Q: Which surface of the target, a bactofilin family protein from Massilicoli timonensis, does this 65-residue minibinder cover? These are the sequences.

Target: MDSMMNETANNKTIIARKCKIVGEISANDDLLVYGEVKGNVNCVNDMVVGGSVEGDVEARELRVHGKAENNGKAGAIYGQVAVANCIVNGKIEGDCHIEGDMIVGSTADLIGEINAGSIEIQKGAALKGSLNINNQG

Starting binder: GSQEVKHKDATVTLFEDGKLEIEGGFDELMAELVRRLTEAKSHAEQVKIVEEYAKIVAEVEKANN

Modelled complex:
Amino acid sequence: MDSMMNETANNKTIIARKCKIVGEISANDDLLVYGEVKGNVNCVNDMVVGGSVEGDVEARELRVHGKAENNGKAGAIYGQVAVANCIVNGKIEGDCHIEGDMIVGSTADLIGEINAGSIEIQKGAALKGSLNINNQG
Amino acid sequence: GSQEVKHKDATVTLFEDGKLEIEGGFDELMAELVRRLTEAKSHAEQVKIVEEYAKIVAEVEKANN
Repeated sequence: MDSMMNETANNKTIIARKCKIVGEISANDDLLVYGEVKGNVNCVNDMVVGGSVEGDVEARELRVHGKAENNGKAGAIYGQVAVANCIVNGKIEGDCHIEGDMIVGSTADLIGEINAGSIEIQKGAALKGSLNINNQG
Repeated sequence: GSQEVKHKDATVTLFEDGKLEIEGGFDELMAELVRRLTEAKSHAEQVKIVEEYAKIVAEVEKANN
């Protein structure tokens, strides 16, 4: 054993589709939520939501899956979101605080106030709320 | 006062303080409007963009009738 395959990969915590969690989640690596979470989630790194989170979410990068990405079921967050960057193809109902870039995908459904450094809205997206973009030139 | 652009079921409202309110399903035209408005560096620029898109929407809706 003189050489190992050199791959740079984050460890992942996966909350599987049939898993239901009530309580606070703290993850120090990537977190993939395909089940149901009722409680706040603090992820130090990248987070994917294909199931549901009923609570506030903090992460570095956030992706919320749409139906096409997730076997016909869109991911959803019901609560406040505070992340560095965000790509949304599912639902967020709550206020969003994005330090940098937000991409609102074609199947997204956003309700609430959006605060971001920049925003891109793709054709097909549904939005309802106010938009505060604070871009430092 | 406020200015708005409405096209199909999408509405974008620009307020005098530069705040944007948005509602509805967005096509390419209305999504580009929002992108332009959020990239603008002044209210005067935002007003010009709103006026430009109001004309474009009027032409598109006239062509569809």

A: It covers two strands and their connecting loop near the target's C-terminus, from I119 to I133. The binder's third strand pairs with the target backbone at L127, G129 and L131. The following loop meets target G124 and A125, and the first helix lies over I119, I121 and I133. All structures and binding effects here are computed, not measured. Each design is compared with the baseline, the best one so far.

Q: What does A31D do in the binder's first helix?

A: Predicted binding is much weaker. Binder A31 rests against target I121, but with aspartate the complex cannot be modelled reliably. Pressing a charge against a hydrophobic side chain probably costs it water without supplying a partner. The starting design remains the baseline.

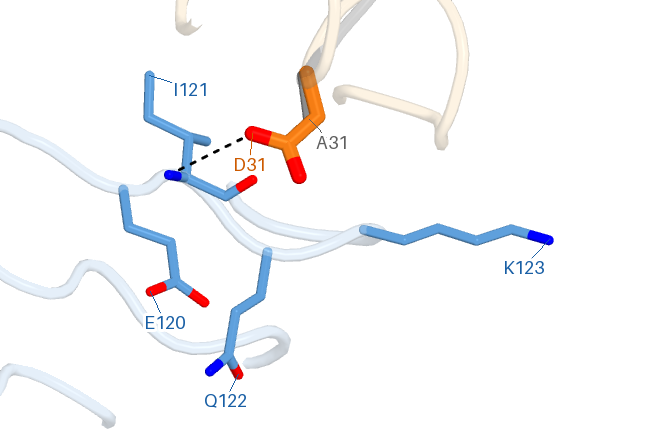
A31D beside target I121, Q122 and K123, with the old side chain gray, the new one orange and target residues blue. These views use one predicted model apiece and draw its polar contacts as dashes; the text follows the consensus of the predictions, so the two can differ.

Q: And G25Y, A31V and V57I together?

A: Computed binding goes up, and all three carry forward. In the binder's loop, G25 only grazes target A125 and A126, whereas tyrosine lies against A126. V31 keeps the contact with target I121 and also reaches K123, plausibly a fuller nonpolar fit. Position 57, in the second helix, stays off the target. Meanwhile, binder F26 loses touch with I121, and T38 with I119. No single mutation can be given the credit.

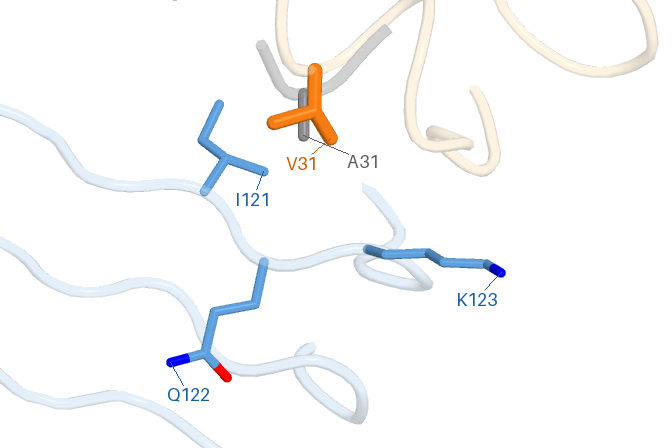
A31V with target I121, Q122 and K123.

Q: What about E21D in the pairing strand?

A: It is predicted to be neutral. Binder E21 leans on target S130, and the shorter aspartate hydrogen-bonds to it. An exposed hydrogen bond may gain little over the bonds both groups already make with water. The baseline keeps E21.

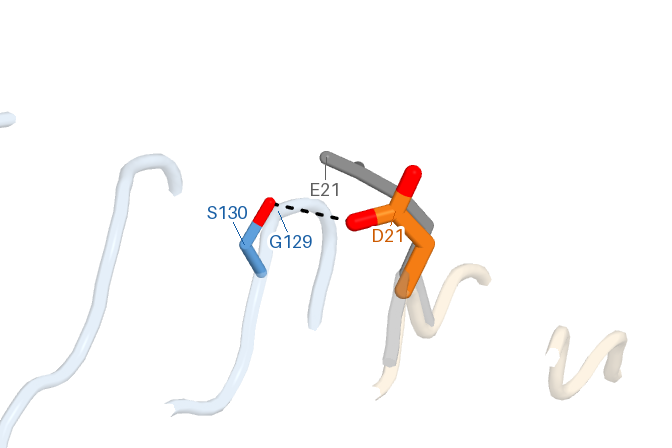
E21D with target G129 and S130.

Q: How do F26Y in the loop and T38L in the first helix fare as a pair?

A: They are expected to hurt badly. In the baseline, binder F26 makes backbone hydrogen bonds with target G124 and A125 and sets its ring against L127, while T38 touches I133. The mutant has no trustworthy placement on the target. Both side chains grow, so crowding is possible, but this design cannot separate their effects. Neither is kept.

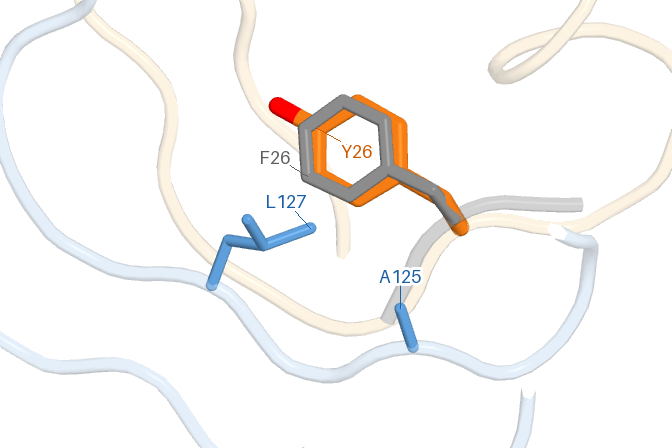
F26Y with target A125 and L127.

Q: What happens with I22W in the strand?

A: Computed binding goes down, so I22 stays. The binder's isoleucine sits against target L127 and L131 and makes a backbone hydrogen bond with G129. Tryptophan retains all this and also touches I114, I121, K128 and G129. Touching more residues need not mean fitting better, and the large ring may strain the packing between the two proteins.

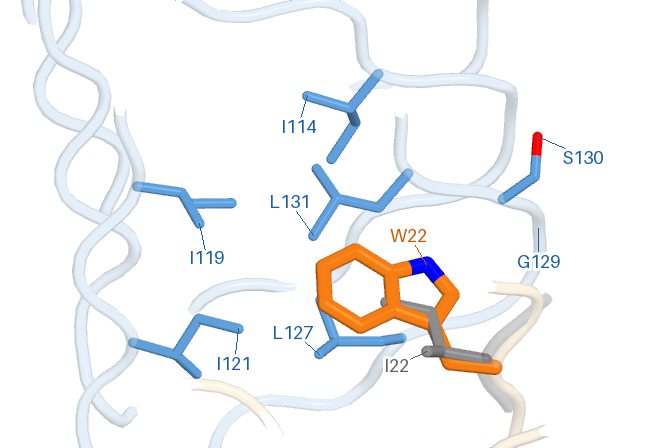
I22W among target I114, I119, I121, L127, G129 and L131.

Q: What does Y25K do in the loop?

A: Predicted binding is stronger, and K25 joins the baseline. The binder's contact moves from target A126, under the tyrosine, to G124. A flexible, polar side chain may suit this edge of the interface better than an aromatic ring. No salt bridge appears, so there is no clear case for crediting the charge.

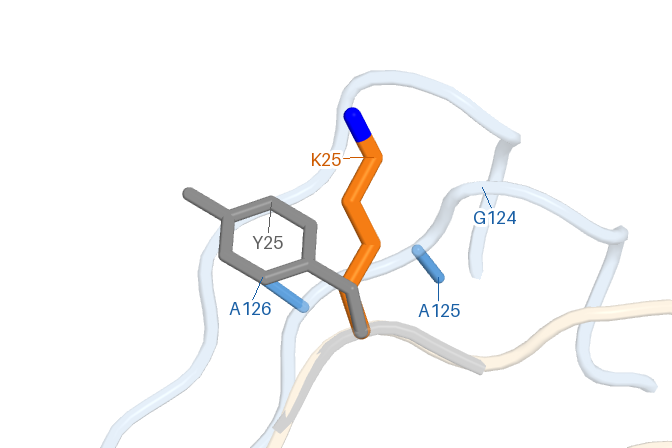
Y25K with target G124, A125 and A126.

Q: And L20V, at the start of the paired stretch?

A: It is predicted to be deleterious and is dropped. Both residues make the backbone hydrogen bond with target L131, and binder K19 gains a contact with S130, so the contacts do not explain the decline. The shorter valine may fill the space near L131, or within the binder, less well.

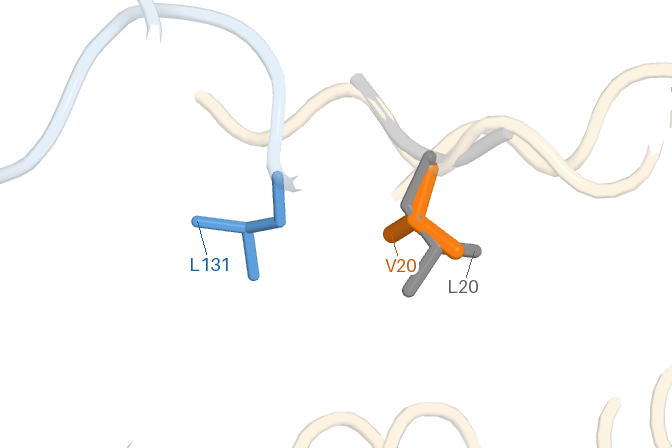
L20V with target L131.

Q: How does E23Y fare, further along that strand?

A: Computed binding goes down sharply, and the baseline holds. Binder E23 lies against target K128, and so does the tyrosine. What changes is the chemistry: a negative charge beside the lysine gives way to a bulky, neutral ring. Losing that attraction is a likely cause.

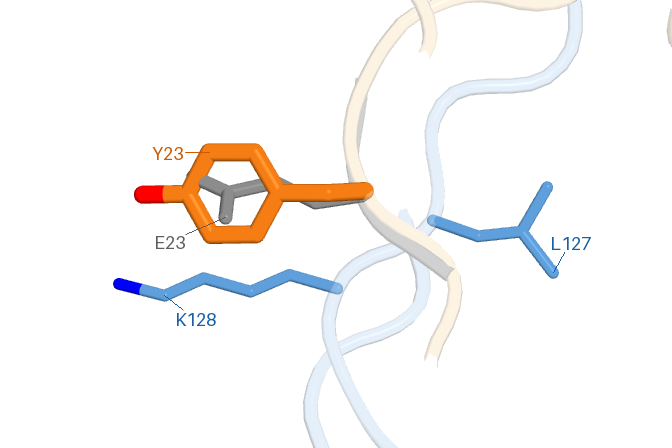
E23Y with target L127 and K128.

Q: What about T38V with Y53F, one in each helix?

A: The pair is expected to help, and both enter the baseline. Binder residue 38 touches target I133 before and after. Valine has nearly the shape of threonine, with a methyl replacing the hydroxyl, which should suit a hydrophobic neighbor. Residue 53 makes no consistent contact with the target in either form, though losing its hydroxyl could affect the binder's own packing. Either mutation, or both, could be responsible.

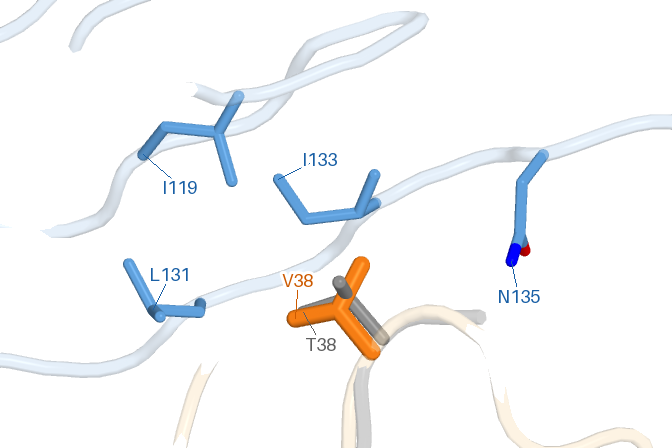
T38V with target I119, L131, I133 and N135.

Q: What does E23D do in the strand?

A: Predicted binding is about the same, so E23 remains. The binder's aspartate stays against target K128 and forms a salt bridge with it. Set beside the tyrosine result, this suggests that having an acid here matters more than its length or exact geometry.

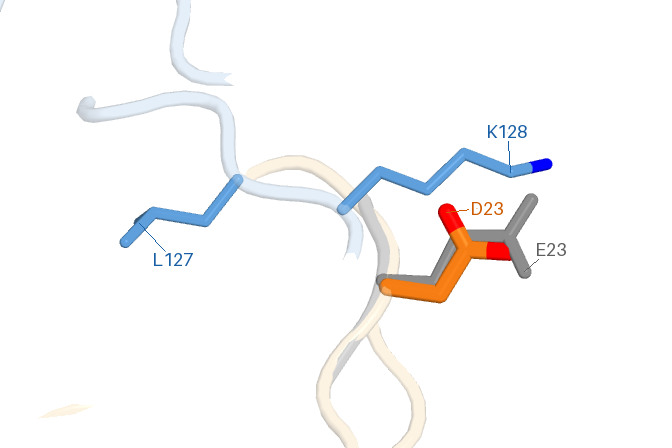
E23D with target L127 and K128.

Q: And the loop mutation F26Y on its own?

A: Predicted binding is weaker, and F26 is retained. Tyrosine preserves the backbone bonds to target G124 and A125 and the contact with L127, but its hydroxyl may be poorly accommodated in these nonpolar surroundings. Binder E28 also loses a salt bridge with target K123. F26Y may therefore account for part of the earlier decline with T38L, although the baseline has changed since then.

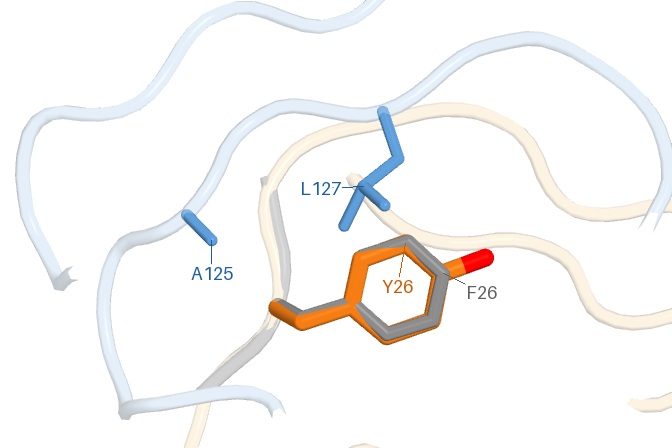
F26Y with target A125 and L127.

Q: How does E21D fare on the present baseline?

A: Computed binding is essentially unchanged, and the mutation is left out. Where the binder's glutamate leans on target S130, aspartate now only brushes G129 and S130. Binder E28 loses its contact and salt bridge with target K123 as well. Neither interaction seems essential, which makes that bridge a doubtful explanation for the F26Y result.

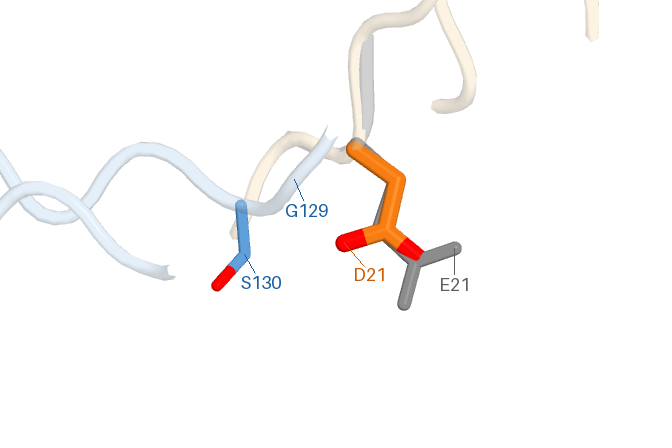
E21D with target G129 and S130.

Q: What happens with I22L in the strand?

A: It is predicted to be beneficial and becomes part of the baseline. Leucine keeps the contacts with target L127 and L131 and the backbone bond to G129, while binder L20 now settles against L131. Leucine has the same volume as isoleucine but branches further from the backbone. Given the tryptophan result, this site appears to reward shape over bulk.

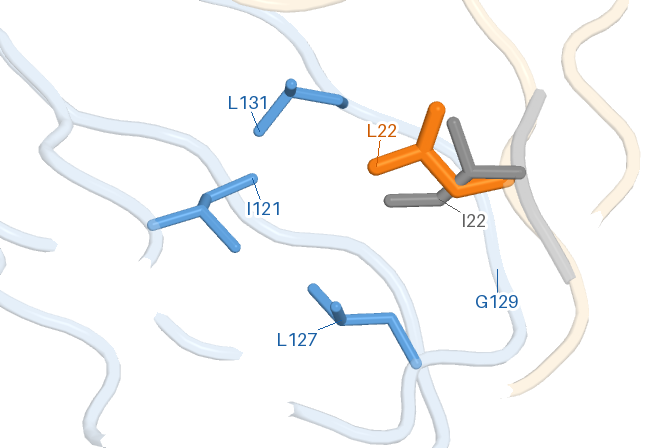
I22L with target I121, L127, G129 and L131.

Q: What about E21R and E23R together, on the same strand?

A: Predicted binding is far weaker, and both glutamates stay. In the baseline, binder E21 skims target G129 and S130, and E23 lies against K128. With two arginines, no dependable bound arrangement emerges. Repulsion between R23 and K128 would fit the other results at position 23, but the share due to R21 is unknown.

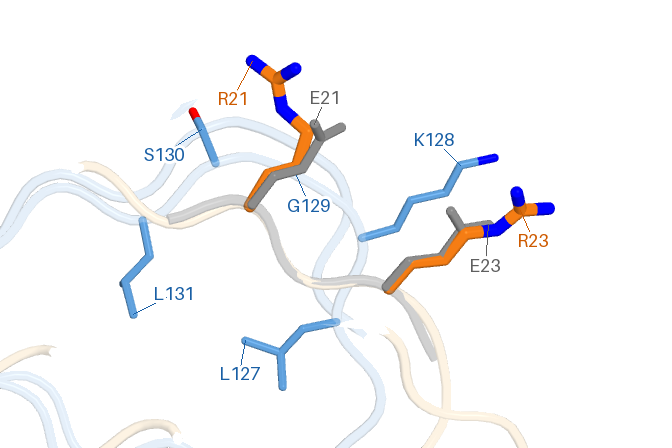
E21R and E23R laid onto the earlier design's pose, with target L127, K128, G129, S130 and L131.

Q: And G24L, where the strand enters the loop?

A: It is expected to hurt and is not adopted. The backbone bond to target L127 survives, but the surrounding contacts shift. Binder F26 gains target I121 and A125, E21 moves closer to S130, and V31 loses I121. Glycine may allow a backbone shape that leucine cannot easily take, keeping the helix seated.

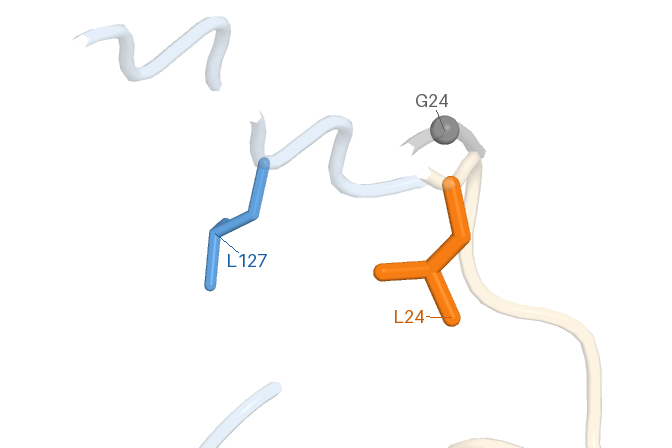
G24L with target L127.

Q: How do L20I in the strand and E28Q in the first helix fare?

A: Together they are predicted to be neutral, so the baseline stands. Binder I20 keeps the backbone bond with target L131 but loses leucine's side-chain contact. Q28 gives up the salt bridge and hardly reaches target K123. Unless the two effects offset each other, both losses seem tolerable.

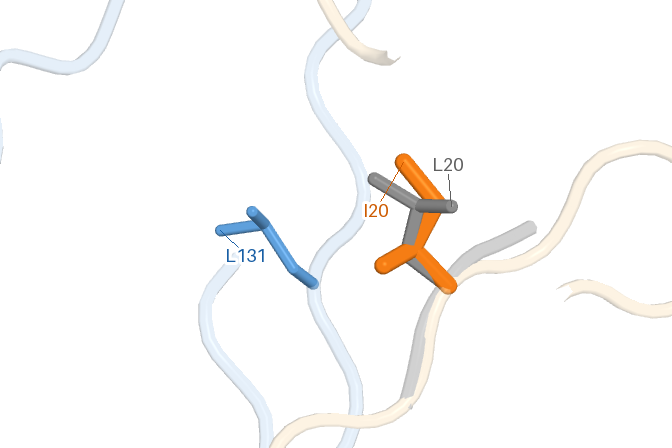
L20I with target L131.

Q: What does K25Q do in the loop?

A: Computed binding holds level, and K25 stays. Glutamine touches target G124, as the binder's lysine does, and adds a hydrogen bond to its backbone. The positive charge thus appears dispensable, with either long, polar side chain serving.

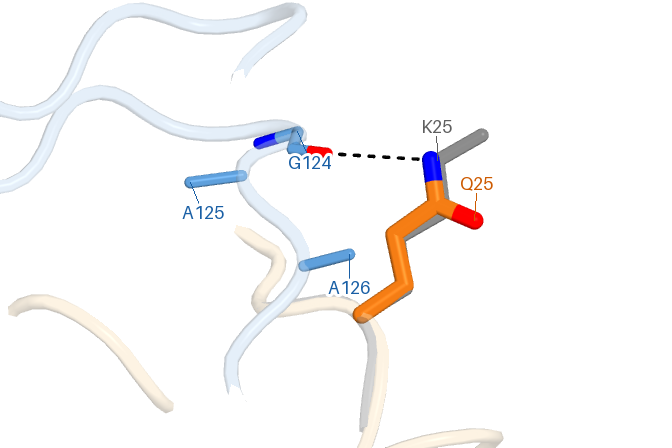
K25Q with target G124, A125 and A126.

Q: And F26P, next to it?

A: Computed binding goes down, so proline is not kept. The backbone bond to target G124 remains, but the bond to A125 and the contact with L127 vanish. Proline has neither a backbone NH nor the reach of phenylalanine, which could explain both losses. Nearby, binder K25 shifts from target G124 to A126, L20 loses its side-chain contact with L131, and E21 moves against S130.

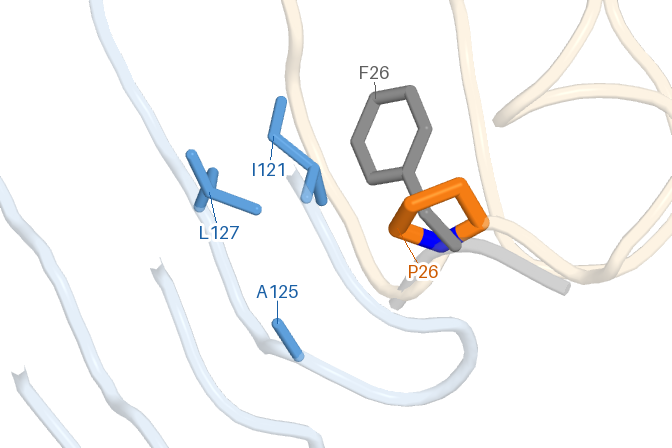
F26P with target I121, A125 and L127.

Q: Which design is best overall?

A: The one carrying I22L, G25K, A31V, T38V, Y53F and V57I. Its predicted binding is much stronger than that of the starting design, and its interface is modelled with confidence.

Final binder: GSQEVKHKDATVTLFEDGKLELEGKFDELMVELVRRLVEAKSHAEQVKIVEEFAKIIAEVEKANN

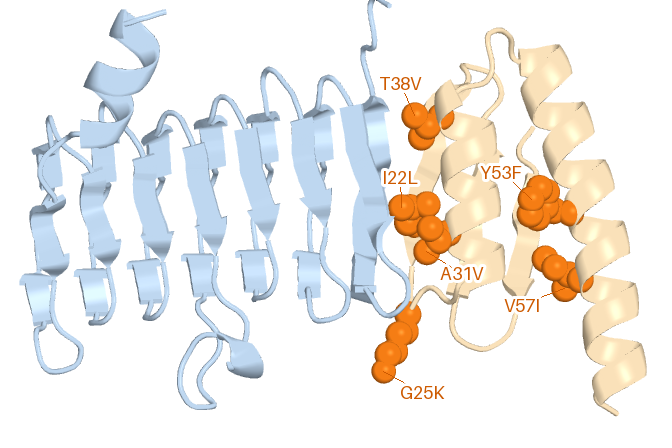
The whole final complex, with the target pale blue, the binder pale orange and the side chains that differ from the start as orange spheres.

Q: What does this target want from a binder?

A: The predictions favor a strand and loop that pair with its backbone, joining binder positions 20, 22, 24 and 26 to target L131, G129, L127 and G124/A125, respectively. Around those bonds they favor well-fitted nonpolar side chains: leucine or perhaps isoleucine at 20, leucine at 22 against L127 and L131, and phenylalanine at 26 against L127. Valines at 31 and 38 suit target I121 and I133, though each arrives alongside other mutations.

They also favor glycine at binder position 24, an acid at 23 beside target K128, and lysine or glutamine at 25. Position 21 accepts either acid, and the salt bridge from 28 looks optional. The changes to avoid, by these predictions, are valine at 20, tryptophan at 22, tyrosine at 23, leucine at 24, tyrosine or proline at 26, aspartate at 31, and arginines at 21 and 23 together.